# Reading a nanobody interface with mycolyltransferase

The target was a mycolyltransferase from Mycobacteriales, possibly just one domain of the full protein. The starting nanobody sat against a helix with a largely nonpolar face and a nearby strand bearing an aspartate.

Target sequence: MAFEVTGAIGDHYNEAGGASSPLGEPTSAEQDAPNGGKFQEFTGGVIYFKLPTGAKTVYGAIRLAWEAEGGAGGRLGYPTTDEQDIDGGKISQFENGSISYSIADDAVTVNA

Starting nanobody: EVQLVESGGGLVQPGGSLRLSCAASGFSFRTIHAIGWVRRAPGKGEELVAYIYTGIGKTDYADSVKGRFTISADISKNTAYLQMNSLRVEDTAVYYCAKGRILNPHSFSHWGQGTLVTVSS

The predicted pose of the binder on its target:
Amino acid sequence: MAFEVTGAIGDHYNEAGGASSPLGEPTSAEQDAPNGGKFQEFTGGVIYFKLPTGAKTVYGAIRLAWEAEGGAGGRLGYPTTDEQDIDGGKISQFENGSISYSIADDAVTVNA
Amino acid sequence: EVQLVESGGGLVQPGGSLRLSCAASGFSFRTIHAIGWVRRAPGKGEELVAYIYTGIGKTDYADSVKGRFTISADISKNTAYLQMNSLRVEDTAVYYCAKGRILNPHSFSHWGQGTLVTVSS
């Protein structure tokens, strides 16, 4: 039996396309996160949930940098947007800043 | 721009140890980068023996060197190291420091000049 994806995380996952999305299949059950949130891991990324921001997805190089800052319990806090395309890269917004990735430079920038 | 300069190679007897250094410039180990050691022996292909994500310290090793080699990074010196213990004749190779892509750490964008390690009695 594969892991179920339910609740607010499940709603967000299904809206993104479920297993057909870049997230792919779940690789864990839903788990507790710092400061009263929840998260769930997938082959392609992770979804974090906390009120009032809601469920948001974090991927790839931005996820690596965010986790290096302490993740949801660190100085940037929870994601407030899904990862978004920008010219030449990607960006995710967090409670206390943002992280961007430049494809051309293969470089991550933390703006806190 | 990005430069990687290896040092520490030489001749060593089987069972001995060497520490290789890779001094980096053009980017900072304070941020996340994939840094690896790749070796080439005469008549053989490339082998990625170890890599580290700077900033977070996550490492991985080829099976052939697990338990014998340790990769590390010193942020203040902007230098990566490969501690090679229990060296064997088959470890003889030119060792290159390489900068990999963050999302594909086996895909190298920049290379050092290499440093020769000879393991021989």
């Amino acid at each position: 039996m594969a892991f179920e994806v339910t609740g607010a995380i499940g709603d967000h996952y299904n809206e993104a396309g479920g297993a057909s999305s870049p997230l792919g299949e779940p690789t864990s059950a839903e788990q507790d996160a710092p400061n009263g949130g929840k998260f769930q891991e997938f082959t392609g990324g992770v979804i974090y949930f906390k009120l009032p921001t809601g469920a948001k997805t974090v991927y790839g190089a931005i996820r690596l940098a965010w986790e290096a800052e302490g993740g949801a319990g660190g100085r940037l806090g929870y994601p407030t947007t899904d990862e978004q395309d920008i010219d030449g890269g990607k960006i995710s917004q967090f409670e206390n800043g943002s992280i961007s990735y430049s494809i051309a430079d293969d470089a991550v920038t933390v703006n806190a | 721009e990005v430069q990687l300069v290896e040092s520490g190679g030489g001749l060593v007897q089987p069972g001995g140890s060497l520490r290789l250094s890779c001094a980096a410039s053009g980017f900072s180990f304070r941020t996340i980068h994939a840094i690896g050691w790749v070796r080439r022996a005469p008549g053989k292909g490339e082998e990625l023996v170890a890599y580290i994500y700077t900033g977070i310290g996550k490492t991985d090793y080829a099976d052939s060197v697990k338990g014998r080699f340790t990769i590390s990074a010193d942020i203040s010196k902007n230098t990566a190291y490969l501690q090679m213990n229990s060296l064997r004749v088959e470890d003889t190779a030119v060792y290159y420091c390489a900068k990999g892509r963050i999302l594909n750490p086996h895909s190298f964008s920049h290379w050092g000049q290499g440093t020769l390690v000879t393991v021989s009695s």

Residues are numbered sequentially along each chain, without an antibody numbering scheme. All structures and binding outcomes were computed, and none was measured.

At the start, binder I32 in CDR1 lay against target A65, while Y53 and I56 in CDR2 met target L64 and A68. In CDR3, binder R101, I102 and L103 together covered target G60, A61 and D106. Each variant was made from the best design so far, called the template, and compared with it.

## CDR3 between the helix and the strand

The first replacement, R101N, changed a binder arginine that rested against target D106. The variant was predicted to be a worse binder than the template. It could not be placed reliably on the target, so its contacts were unknown. A long, positive side chain probably suited the acidic D106 better than a short, neutral amide.

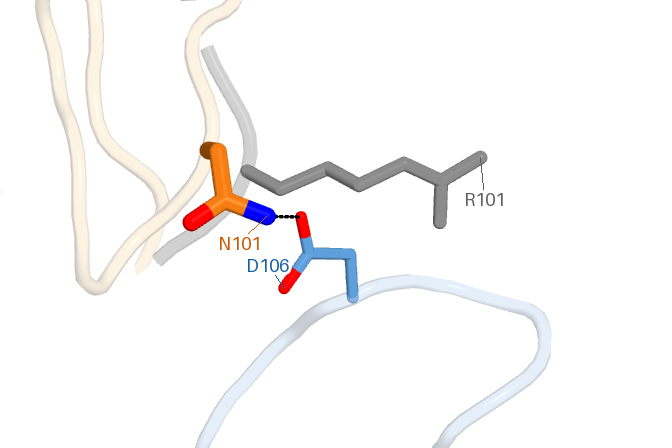
Binder R101N beside target D106, with the old side chain in gray, the new one in orange and the target in blue. Each close-up shows one of several predicted models, with close polar atoms joined by dashes; only those that persist from model to model count as bonds in the text.

G100K and L103M came together. Binder G100 had only grazed target D106, while L103 lay over target G60 and A61. Predicted binding was looser, and the variant's position was uncertain. Lysine may have disturbed a turn that glycine allowed, or flexible methionine may have fitted the shallow surface less well.

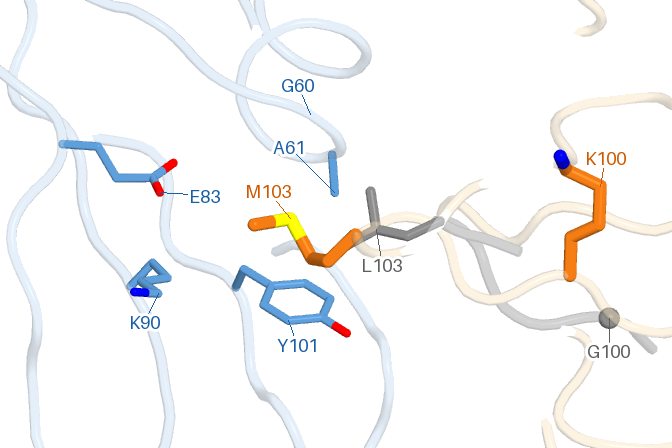
Binder L103M and G100K, with target G60, A61, E83, K90 and Y101.

G100Y replaced only that glycine at the fringe of target D106. This nanobody was expected to bind more weakly than the template. No dependable complex emerged, though a bulky ring could have altered the loop leading into the contacts of CDR3.

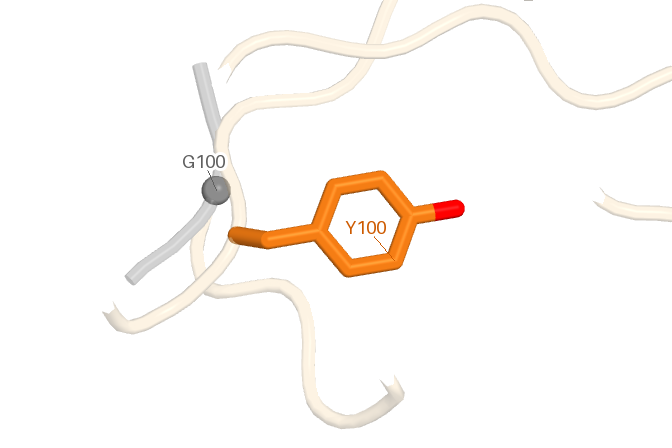
Binder G100Y, with no target residue near enough to be drawn.

## The helix face and the loops around it

Y53K and L103D put charges where binder Y53 had touched target L64 and binder L103 had covered target G60 and A61. Computed affinity diminished, and the binding arrangement was left unresolved. Either charge could have been costly, since a nonpolar surface offers little in return for the water it displaces.

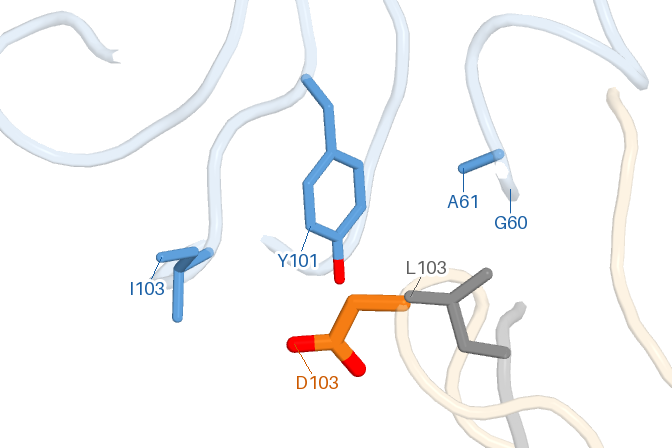
Binder L103D, with target G60, A61, Y101 and I103.

Y53F removed the hydroxyl from the ring beside target L64. Alongside it, I102K replaced an isoleucine that touched target A61 and D106 and made a backbone hydrogen bond with D106. Modelled binding after the pair was weaker. There was no trustworthy placement, but a charge in a partly nonpolar niche was a plausible cause, one that could not be separated from the lost hydroxyl.

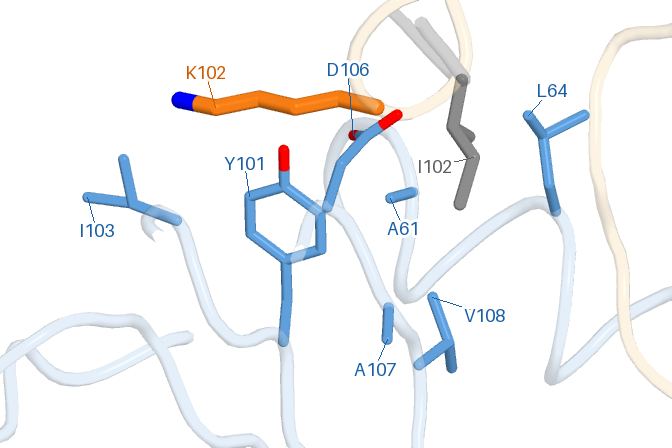
Binder I102K, laid onto the template's pose, among target A61, L64, Y101, D106 and V108.

R101Y and I102L changed neighboring binder residues that both met target D106, with I102 also reaching target A61. The prediction was for a worse binder, whose contacts could not be established. As with R101N, removing a positive charge near the aspartate may have hurt, although the different branching of leucine could also have mattered.

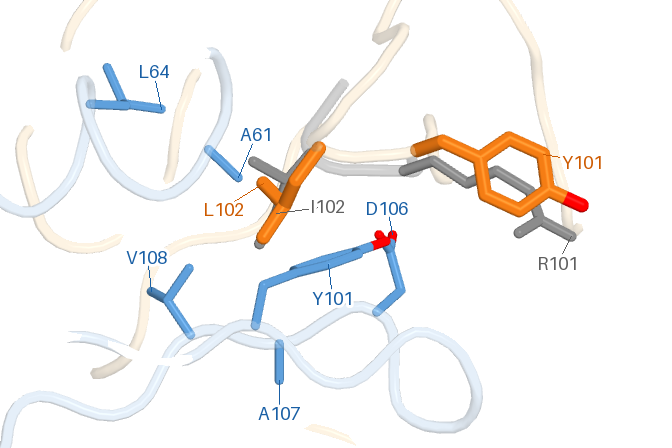
Binder I102L and R101Y, with target A61, L64, Y101, D106, A107 and V108.

I102L was then paired with I56F, at the binder residue resting on target A68. Binding was computed to be looser than the template's, with no settled orientation. Both positions stayed hydrophobic, which suggested that shape mattered at one or both.

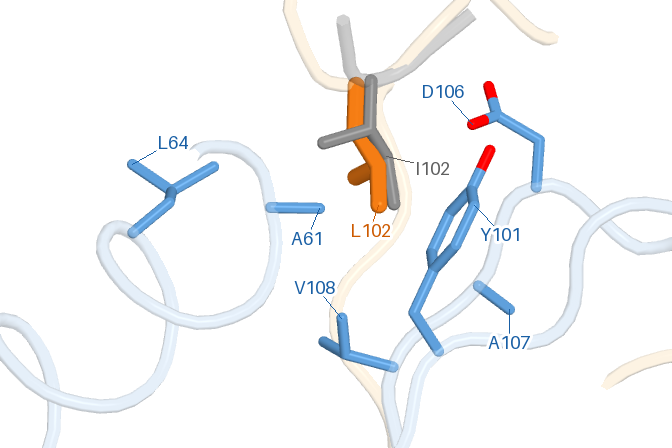
Binder I102L among target A61, L64, Y101, D106, A107 and V108.

I32L and Y53V altered the binder's contacts with target A65 and L64, respectively. This variant was predicted to bind more weakly, so the starting design remained the template. Its geometry was too uncertain to read. Valine may have been too short to reach L64, or leucine may have fitted poorly in place of the β-branched isoleucine.

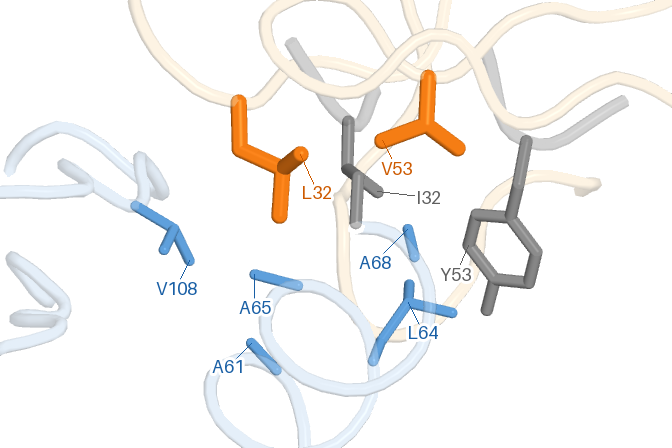
Binder I32L and Y53V, with target A61, L64, A65, A68 and V108.

## The edge of CDR1

G26K added a long, charged side chain where the binder had no lasting contact with the target. Predicted affinity improved, and this variant became the template. K26 made no lasting contact either, but binder K99 gained a hydrogen bond to the backbone of target D105, while binder I32 lost its contact with target A65. The effect was probably indirect, perhaps a change in CDR1 shape that reseated the nanobody.

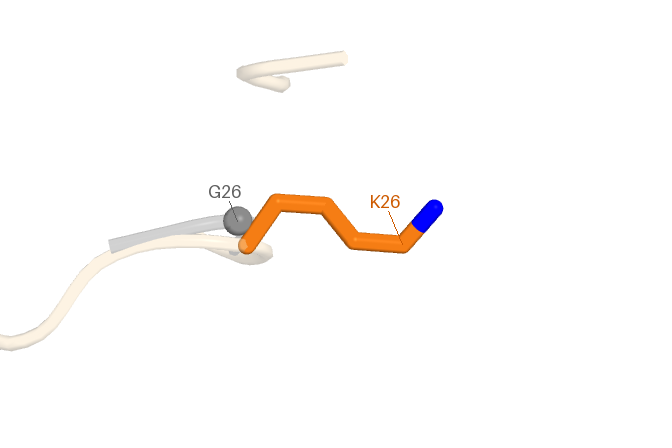
Binder G26K, with the old binder laid onto the new pose and no target residue close enough to be drawn.

## CDR2 and its neighbors along the helix

Y53L replaced the ring against target L64, and G100P replaced the glycine that skimmed target D106. Binding after these replacements was predicted to be stronger, and both were carried forward. Binder L53 still met L64, and P100 still only skimmed D106. Leucine may have nested better against leucine, or proline may have stiffened CDR3 in a useful shape. Neither was tested alone.

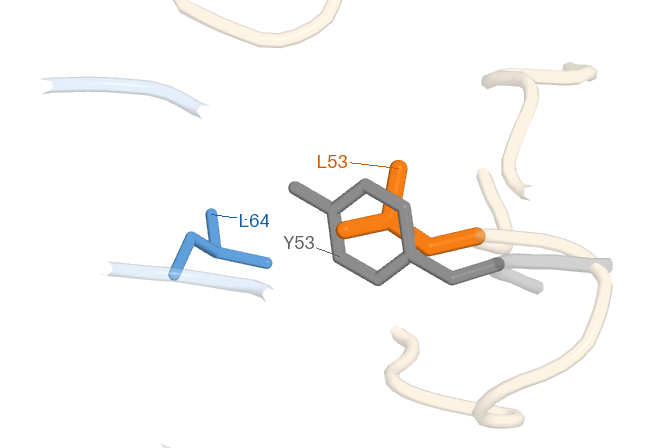
Binder Y53L beside target L64.

I56F and I102V enlarged the binder residue on target A68 and shortened the one that touched and hydrogen-bonded to target D106. The variant was modelled as a far worse binder than the template and could not be positioned with confidence. Crowding at the helix or lost packing beside the strand could each have contributed.

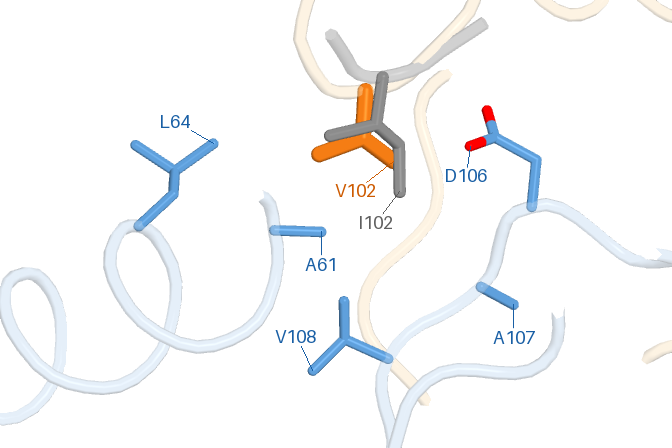
Binder I102V, with target A61, L64, D106, A107 and V108.

L53Y restored tyrosine against target L64, while G55A added a methyl group at a binder position without regular target contact. Expected binding was looser. Y53 touched L64, A55 made no steady contact, and binder I102 regained a contact with target A61, so the contacts did not explain the decline. The result fitted a preference for leucine at position 53, but alanine might also have strained the CDR2 turn.

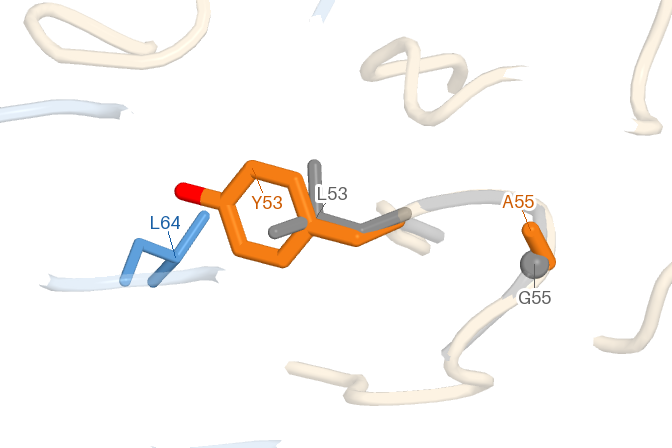
Binder L53Y and G55A, with target L64.

I32V came with P100M. In this template, binder I32 touched target A65 and V108 and shared a backbone-to-backbone hydrogen bond with V108, while P100 brushed target D106. The variant was computed to bind more weakly. V32 kept both interactions with V108 but lost A65, M100 remained marginal, and binder T31 picked up target A107. The shorter reach of valine or the loss of proline's rigidity may have outweighed that new contact.

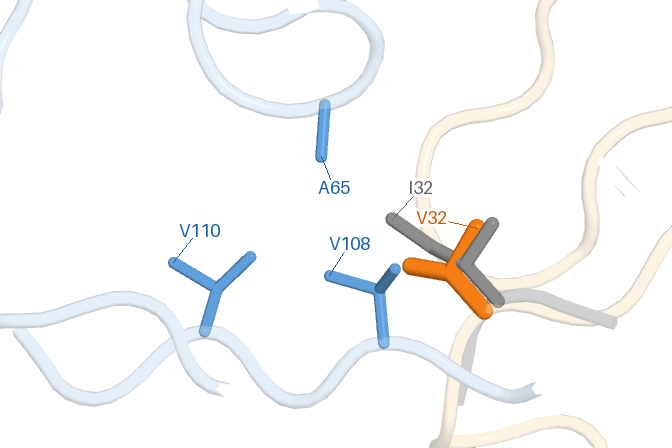
Binder I32V, with target A65, V108 and V110.

I56M changed the binder's contact with target A68, and K99G removed a lysine that, in this template, only lightly touched target D105 and D106. Predicted affinity fell sharply, and no reliable complex was found. Glycine removed a positive charge near the aspartates and may have loosened CDR3, though methionine could have shared the blame.

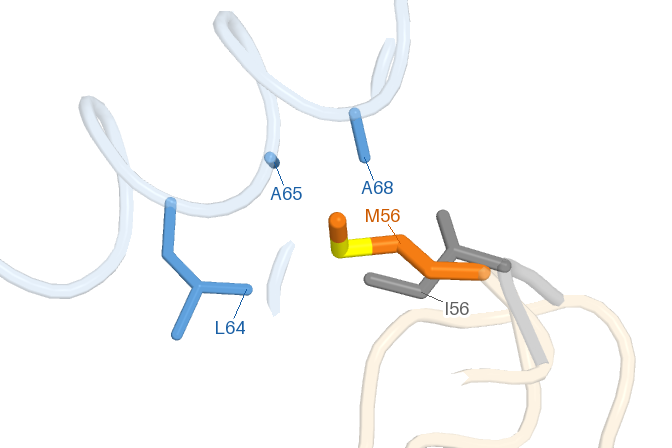
Binder I56M, laid onto the template's pose, with target L64, A65 and A68.

## CDR3 and CDR1 around the aspartates and the strand

I102H, made alone, replaced the isoleucine that lay against target D106 and held it through a backbone hydrogen bond. Modelled binding afterward was far weaker, and the new contacts were unclear. Histidine has the same backbone groups, so the loss pointed to its side chain: a flat, polar ring probably could not fill the space as isoleucine did.

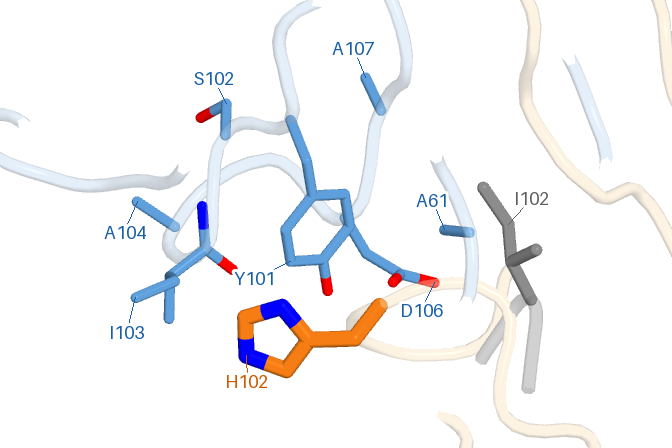
Binder I102H, laid onto the template's pose, with target A61, Y101, I103, D106 and A107.

F108I exchanged an aromatic ring for a smaller, branched side chain at a CDR3 position with no persistent target contact. The variant was predicted to be a better binder and became the template. Binder I108 had no persistent contact either, leaving the gain without a direct explanation. It may have changed how CDR3 rested on the body of the nanobody.

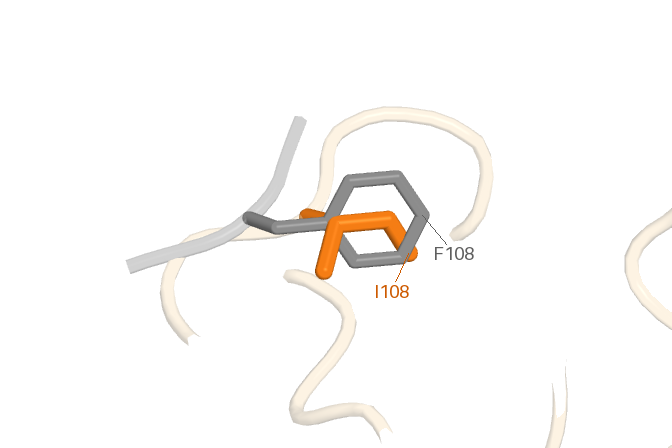
Binder F108I, with no target residue within drawing distance.

K99L replaced a lysine that now hydrogen-bonded to the backbone of target D105 and D106. Binding was expected to be far looser than the template's. Binder L99 no longer engaged the target. Because this replacement stood alone, it tied the loss to position 99, most likely because the leucine side chain could neither donate hydrogen bonds nor complement the acidic patch.

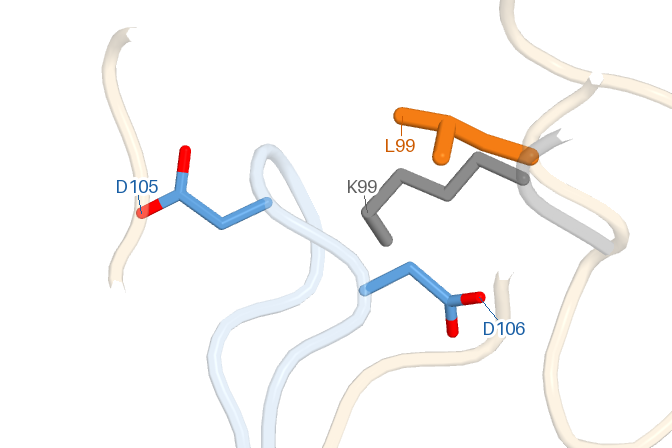
Binder K99L, with target D105 and D106.

K99N put a polar amide in place of the same lysine, while I32L changed the residue that touched target V108 and paired with its backbone. This nanobody was predicted to bind far more weakly, with no clear seat on the target. Asparagine can donate hydrogen bonds but may have lacked the necessary reach and charge. Leucine may also have disturbed the fit against the strand.

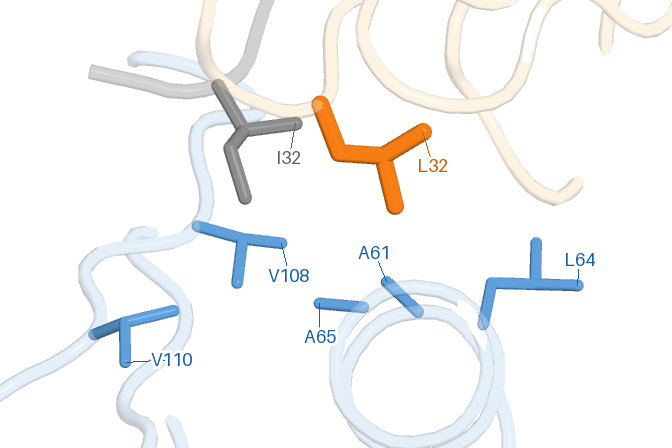
Binder I32L, with target A61, L64, A65, V108 and V110.

H33I replaced a binder histidine lying against target A107, and S107E changed a binder serine without stable target contact. Computed affinity improved over the template, and both replacements were kept. I33 still met A107, while E107 formed no stable contact. Isoleucine plausibly suited the alanine's methyl group better than histidine had, but an indirect contribution from glutamate could not be excluded.

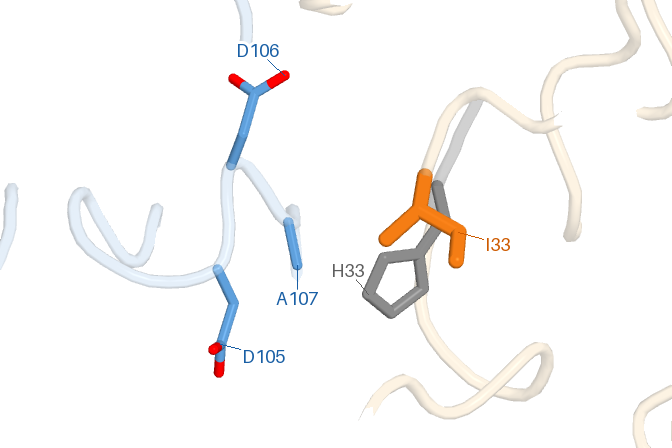
Binder H33I, with target D105, D106 and A107.

## The interface as a whole

The best design carried G26K, H33I, Y53L, G100P, S107E and F108I. It was predicted to bind far better than the starting nanobody, and its interface was modelled with confidence.

Final nanobody: EVQLVESGGGLVQPGGSLRLSCAASKFSFRTIIAIGWVRRAPGKGEELVAYILTGIGKTDYADSVKGRFTISADISKNTAYLQMNSLRVEDTAVYYCAKPRILNPHEISHWGQGTLVTVSS

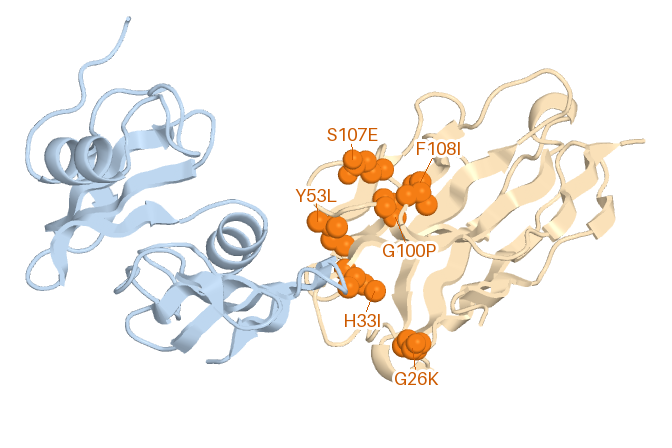
The whole final complex, with the target in pale blue, the binder in pale orange and the side chains that differ from the start as orange spheres.

Along the target helix, the predictions favored branched aliphatic side chains: binder L53 on target L64, I56 on A68, and L103 on G60 and A61. Binder I32 spanned target A65 and V108 and hydrogen-bonded to the V108 backbone, with binder I33 beside it on target A107.

At the acidic patch, they favored long, positive side chains. Binder K99 bonded to the backbone of target D105 and D106 and formed a salt bridge with D106. Binder R101 and I102 lay against that same aspartate, with I102 adding a backbone hydrogen bond. Away from direct contact, the models preferred lysine at binder position 26 and isoleucine at 108, whereas P100 and E107 were supported only as members of pairs.

The predictions argued most clearly against leucine in place of binder K99, histidine in place of I102, asparagine in place of R101 and tyrosine at position 100. Less directly, the paired replacements counselled against putting charges on the nonpolar contacts or reshaping the binder's isoleucines at 32, 56 and 102, even with other hydrophobic side chains.